Client: The target is a DUF3572 domain-containing protein from Rhodospirillales.

Target sequence: MHDTMLSPASAEVTALRALAWLVTDQDRAMRFLALTGCDSQTLRQRAGEAEVLGAVLDFLLDDESALLAFADEVDLPAQSVALARHALPGALRR

Starting antibody Fv, with VH and VL each numbered sequentially: VH: EVQLVESGGGLVQPGGSLRLSCAASGFIFNLYEMHWVRQAPGKGLEWVGALLPIDVTRYNSNLKSRFTISRDTSKNTVYLQMNSLRAEDTAVYYCARGRLPGGSLLLPYWGQGTLVTVSS VL: DIQMTQSPSSLSASVGDRVTITCRASESISIFLSWYQQKPGKAPKLLIYNANTLQSGVPSRFSGSGSGTDFTLTISSLQPEDFATYYCKQDYDVPFTFGQGTKVEIK

Folding the sequences together gives this model.
Amino acid sequence: MHDTMLSPASAEVTALRALAWLVTDQDRAMRFLALTGCDSQTLRQRAGEAEVLGAVLDFLLDDESALLAFADEVDLPAQSVALARHALPGALRR
Amino acid sequence: EVQLVESGGGLVQPGGSLRLSCAASGFIFNLYEMHWVRQAPGKGLEWVGALLPIDVTRYNSNLKSRFTISRDTSKNTVYLQMNSLRAEDTAVYYCARGRLPGGSLLLPYWGQGTLVTVSS
Amino acid sequence: DIQMTQSPSSLSASVGDRVTITCRASESISIFLSWYQQKPGKAPKLLIYNANTLQSGVPSRFSGSGSGTDFTLTISSLQPEDFATYYCKQDYDVPFTFGQGTKVEIK
Repeated sequence: MHDTMLSPASAEVTALRALAWLVTDQDRAMRFLALTGCDSQTLRQRAGEAEVLGAVLDFLLDDESALLAFADEVDLPAQSVALARHALPGALRR
Repeated sequence: EVQLVESGGGLVQPGGSLRLSCAASGFIFNLYEMHWVRQAPGKGLEWVGALLPIDVTRYNSNLKSRFTISRDTSKNTVYLQMNSLRAEDTAVYYCARGRLPGGSLLLPYWGQGTLVTVSS
Repeated sequence: DIQMTQSPSSLSASVGDRVTITCRASESISIFLSWYQQKPGKAPKLLIYNANTLQSGVPSRFSGSGSGTDFTLTISSLQPEDFATYYCKQDYDVPFTFGQGTKVEIK
């Protein structure tokens, strides 16, 4: 097994930090919205919901360049993103 | 060099309202969660709530109807609005910044606290 | 809400003593427990997280153990600066909760 688990609380905060980071760049934000079918209004209204947070982490996990840029900027090991995804509700819906 | 400075404490009558401020510096304010923790005189620590990224809030179950956490990003300041104050709300109120160094939401950075006294 | 119960509420000890403080969670919190030290008039200071990992700058005489519901903080040889109140905190889920504290006093 891998060596790190995340608590539910830390997984939520990791995902929210990822969302905050993602929306700081217009190109990243537009690509996320296009790939997920989410609009910006839905994102604002539902940011705290597990489904939205899971989608944010899945977006990063499917884009290694974005994942590494996020991890570097926010002082987290890149593995923490995958661990956070597994700790959030809905991980089994992949 | 994370720095957190609370202010706005003081004497207030029961039923009154008070807004505390926490001025923050030394980090990217939008990306980090900010917490409020209180301590009644001679008593233990009690988590009040947190402002998470994208302004998502979480509260102690017993306080959420009366307390609201918000921020002003232009001033790098987090607020705790306290309404319908009671004698049991008398405490030192700390703000703290969270950190995620390996799977836990930790509170390594604290301000010095501000005292709120309800009554007299 | 997850309740945290510390034991003992206070203890008296001499410099050089081995001190053990326990903390029990009302339900499993896996390893997600932290310990804080607080001196009078000061904000709490993080000592240990993830049950057994020392925060940077914390002396090696502090150690933690446990998982699930039962956790222990040990100070292997108490120093004059260690007389303080110690709190456990569950870091598993909101609302975060602290134990009621353990005051370590000079004998």

Consultant: All the structures and binding outcomes we discuss come from computation, and none has been measured.

Client: What happens with VH G103M and S104N, both in CDR-H3?

Consultant: Predicted binding is unchanged. G103 makes backbone hydrogen bonds with target S7 and S10. Methionine keeps the S10 bond and loses the other, but rests against target L6, L76 and S80. N104, like the serine, only grazes the target. New packing may offset the lost bond. The starting sequence remains the working design.

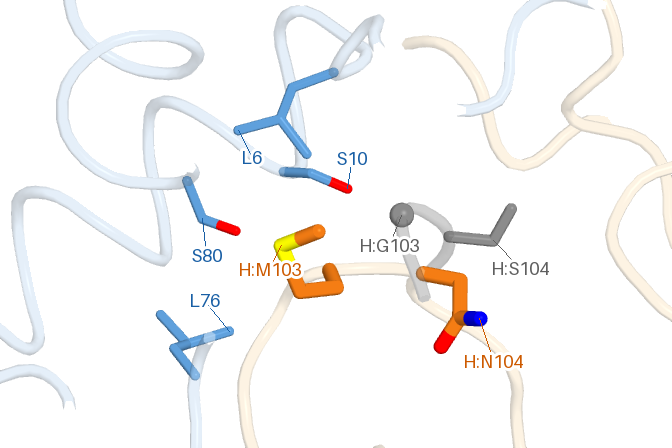
VH G103M and S104N near target L6, S10, L76 and S80, with old side chains gray, new ones orange and target residues blue. These views use one predicted model apiece and draw its polar contacts as dashes; some don't hold up in repeat predictions, and the text doesn't count them.

Client: And VH Y32W with S104W?

Consultant: Again, predicted binding is unchanged, and neither is kept. In CDR-H1, tryptophan lies against target R17 as tyrosine does. W104 touches target A9 and V13 and hydrogen-bonds to the A9 backbone, but VH G103 loses its bond to S10 and VH L105 leaves V13. The loop seems to trade one set of contacts for another.

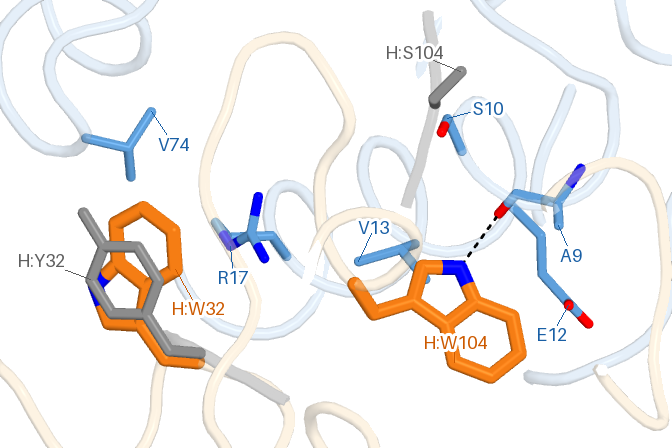
VH Y32W and S104W with target A9, S10, V13 and R17.

Client: What about VH P53V with VL F32P?

Consultant: Predicted binding is sharply reduced, and no reliable pose emerges. In the working design, P53 in CDR-H2 sits against target L16 and R17, while F32 in CDR-L1 covers target M5, L6 and S7. One mutation removes a backbone constraint and the other swaps a broad aromatic ring for a small, rigid one. Either could be responsible.

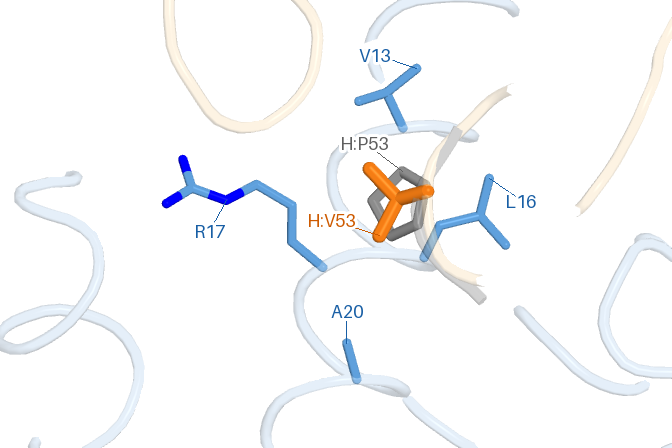
VH P53V with target V13, L16, R17 and A20.

Client: How does VH G103V do alongside S104N?

Consultant: This step leaves predicted binding unchanged, so the working design stands. V103 gives up the backbone bond with target S7, keeps the one to S10 and touches L76. N104 also bonds to S10 through its backbone. As with methionine, a nonpolar side chain appears to fit here without a net benefit.

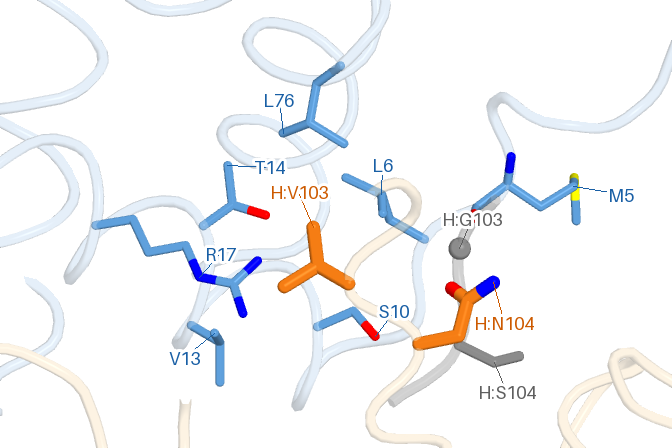
VH G103V and S104N with target L6, S10 and L76.

Client: Next is VH L52I with G103K.

Consultant: The pair gives greatly reduced predicted binding, with no trustworthy pose. L52 in CDR-H2 normally lies on target V13 and L16. Isoleucine branches closer to the backbone and may suit that helix surface less well, while lysine brings a charge near nonpolar target L6. This step cannot separate the two effects.

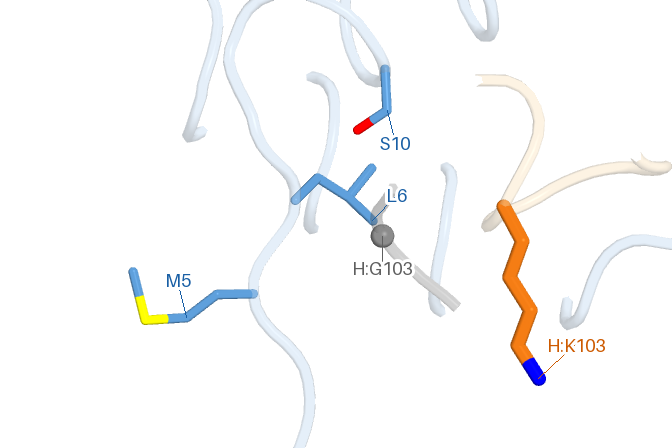
VH G103K laid onto the working design's pose, beside target M5, L6 and S10.

Client: What do VH M34L and L100I do?

Consultant: Predicted binding is improved. In CDR-H3, L100 contacts target S10 and R17, whereas I100 contacts S10 and V13, plausibly a better nonpolar match. VH V56 also gains contact with target A47 and G48. Residue 34 has no lasting target contact in either form, but it could act indirectly, so the credit belongs to the pair. Both enter the working design.

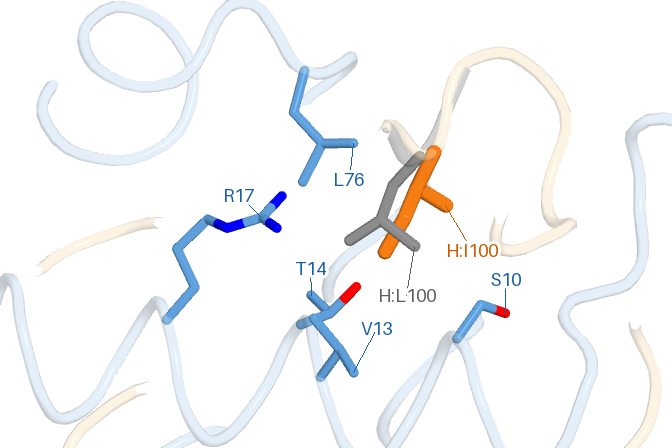
VH L100I among target S10, V13, T14, R17 and L76.

Client: And VL F32M with Y92D?

Consultant: Predicted binding is heavily reduced, and the complex has no dependable pose. F32 covers target M5 through S7, while Y92 in CDR-L3 leans on target P8 and shares a backbone hydrogen bond with A9. Flexible methionine and charged aspartate probably cannot replace those flat rings, though the individual costs are unknown.

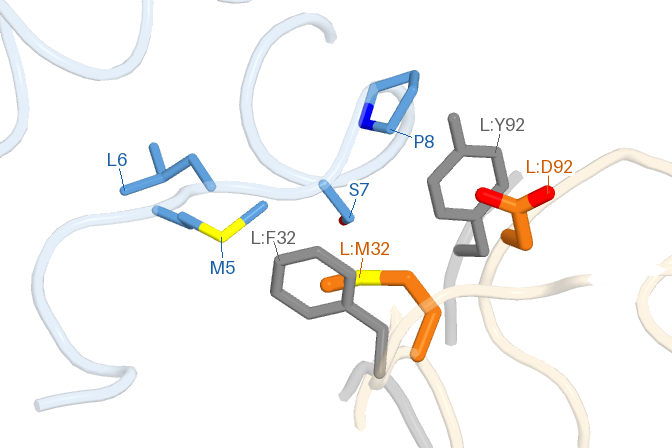
VL F32M and Y92D laid onto the working design's pose, near target M5, L6, S7 and P8.

Client: How about VH S104R with VL V94N?

Consultant: Here predicted binding is much reduced. Both original residues only brush the target. R104 forms a salt bridge with target D3 and a hydrogen bond to the M5 backbone, and N94 bonds to target E12. However, VH G103 loses its S7 bond, and VH I100 leaves S10 while gaining R17. The new polar contacts may not repay the cost of shedding water and shifting the loop.

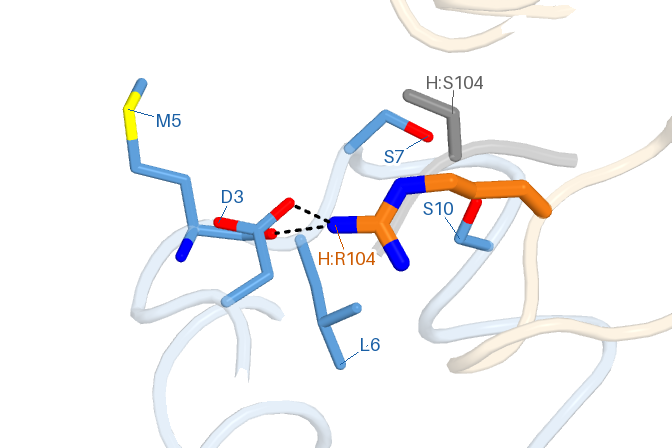
VH S104R with target D3, M5, S7 and S10.

Client: What comes of VH L52I with VL I31L?

Consultant: Predicted binding is reduced by a wide margin. I52 still touches target V13 and L16, and VL residue 31 has no consistent contact before or after, so the contacts do not explain it. L52I has now appeared in two large losses, which casts suspicion on it, although it has a partner mutation each time.

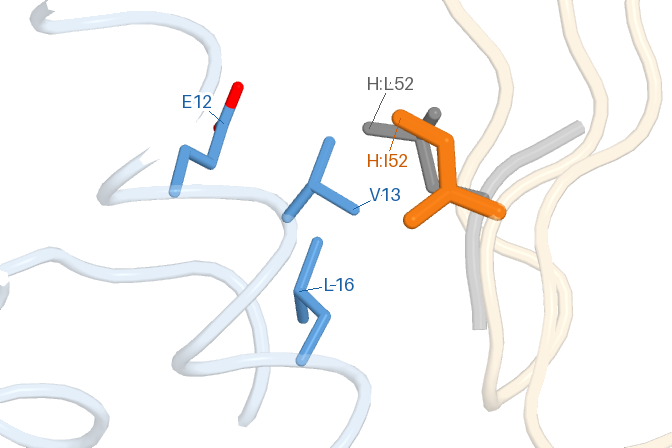
VH L52I with target E12, V13 and L16.

Client: And VH G103D with VL N52D?

Consultant: These leave predicted binding reduced. D103 loses both of glycine's hydrogen bonds, to target S7 and S10, and VL residue 52 in CDR-L2 stays out of contact. VH L31 also loses target A20 and W21, and VH Y32 loses R17. Both charged replacements at 103 accompany losses and both nonpolar ones are tolerated, suggesting that charge fits poorly there.

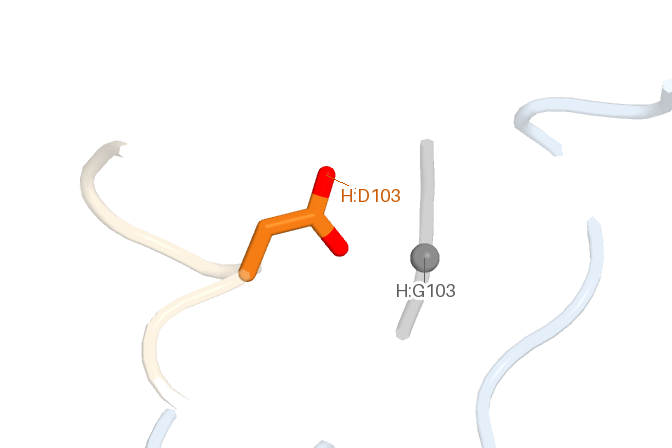
VH G103D, with no target residue close enough to be drawn.

Client: What is the result for VH R58S and R99K?

Consultant: Predicted binding is strongly reduced. R58 in CDR-H2 forms a salt bridge with target E12, which serine appears too short to reach. R99 has no steady contact, and K99 only skims target R17. VH I100 and L105 pick up contacts, but VH Y32, I54 and V56 lose target R17, A20 and A47, respectively. Letting go of E12 is a plausible cause, though K99 may contribute.

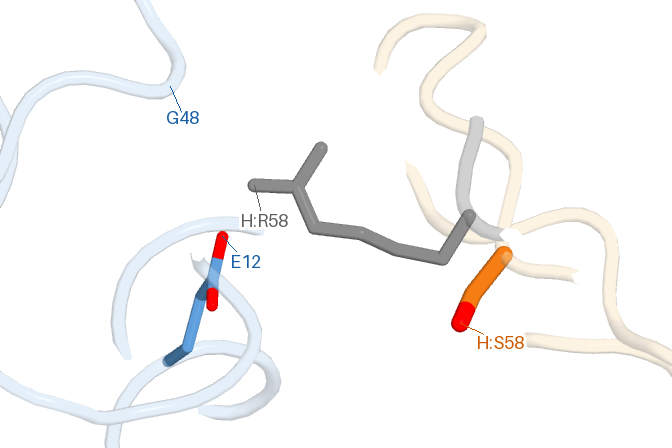
VH R58S with target E12 and G48.

Client: Then VH S104N with L105P?

Consultant: The outcome is a steep reduction in predicted binding. N104 gains a backbone bond to target S10, but proline gives up leucine's packing on V13 and only grazes S7, A9 and S10. VH G103 loses its S7 bond and VH I100 its S10 contact. Since S104N is tolerated in earlier pairs, proline is the likelier cause, perhaps by bending CDR-H3.

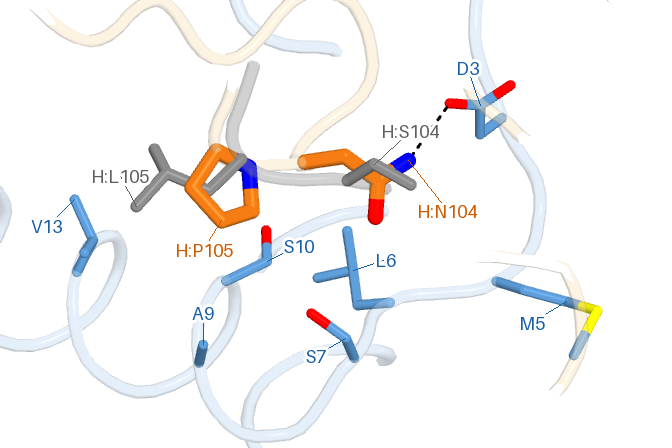
VH S104N and L105P with target S7, A9, S10 and V13.

Client: How do VH R58Y and R99L fare?

Consultant: Predicted binding is unchanged, and the pair is set aside. Y58 replaces the salt bridge to target E12 with a hydrogen bond and packing against the same residue. L99, like arginine, makes no regular contact, and VH V56 loses target A47 and G48. Engaging E12 apparently does not require a positive charge.

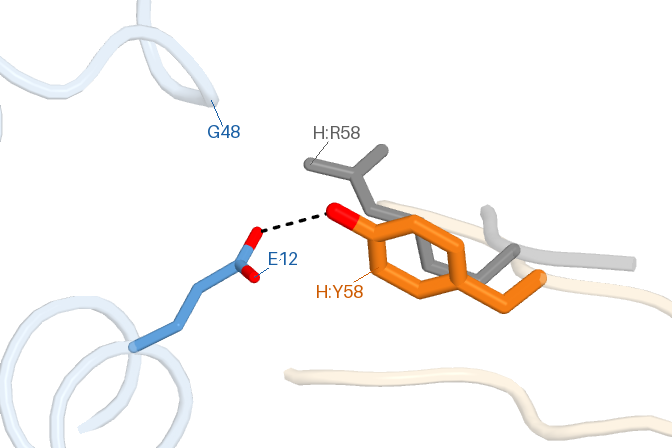
VH R58Y with target E12 and G48.

Client: What about VH I54L with L105F?

Consultant: With these, predicted binding is reduced. In CDR-H2, L54 keeps target L19 and A20 but loses isoleucine's contact with A47. F105 spreads from target V13 onto A9 and S10, while VH I100 loses both S10 and V13. The larger ring may crowd its neighbor, though either mutation could carry the cost.

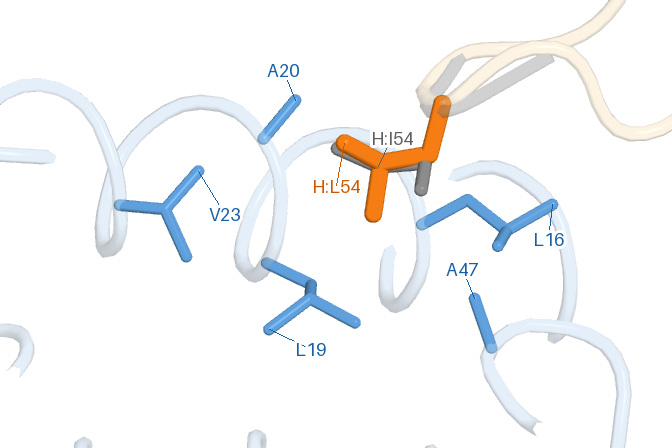
VH I54L with target L16, L19, A20 and A47.

Client: And VH R58Y with P101I?

Consultant: Predicted binding is improved, and both join the working design. Y58 again exchanges the salt bridge for a hydrogen bond and packing with target E12. Residue 101 has no stable contact as proline or isoleucine, but neighboring VH I100 now reaches target L76, while VH V56 loses G48. Removing proline may let CDR-H3 settle differently. R58Y with R99L gives no gain, which points toward P101I, but neither mutation is tested alone.

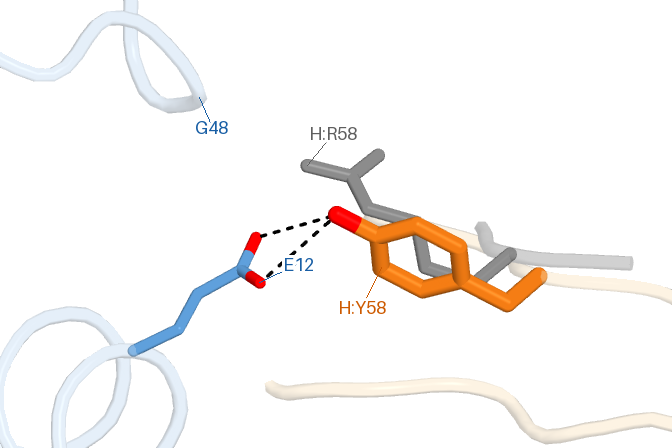
VH R58Y beside target E12 and G48.

Client: Which design is best overall?

Consultant: The one carrying VH M34L, R58Y, L100I and P101I, with VL as it began. Its predicted binding is greatly improved over the start, and its modelled interface is confident.

Final sequence: VH: EVQLVESGGGLVQPGGSLRLSCAASGFIFNLYELHWVRQAPGKGLEWVGALLPIDVTYYNSNLKSRFTISRDTSKNTVYLQMNSLRAEDTAVYYCARGRIIGGSLLLPYWGQGTLVTVSS VL: DIQMTQSPSSLSASVGDRVTITCRASESISIFLSWYQQKPGKAPKLLIYNANTLQSGVPSRFSGSGSGTDFTLTISSLQPEDFATYYCKQDYDVPFTFGQGTKVEIK

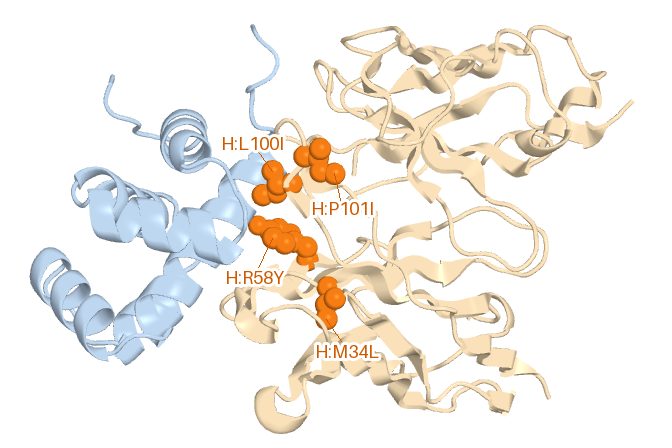
The final complex, with the target pale blue, the binder pale orange and side chains that differ from the start as orange spheres.

Client: So what does this target want from a binder?

Consultant: The predictions favor nonpolar side chains along the target helix from V13 to W21: VH L31, L52, P53, I54, V56, I100 and L105. Shape seems to matter as well as hydrophobicity, since even leucine and isoleucine swaps accompany gains and losses.

Around that surface, target R17 is held by a salt bridge from VH E33, a backbone hydrogen bond from VH L31 and an aromatic ring at VH 32. Target E12 suits a long hydrogen-bonding partner at VH 58, tyrosine or arginine. Target M5 through A9 is covered by the aromatic VL F32, Y92 and F96, while the backbones of VL D91, VL Y92 and VH G103 supply hydrogen bonds between target S7 and S10.

With the caveat that every mutation comes paired, the predictions argue against charge at VH 103, isoleucine at VH 52, a short side chain at VH 58, proline or phenylalanine at VH 105, and removing the rings at VL 32 and 92. They favor preserving this core over adding polar contacts at its edge.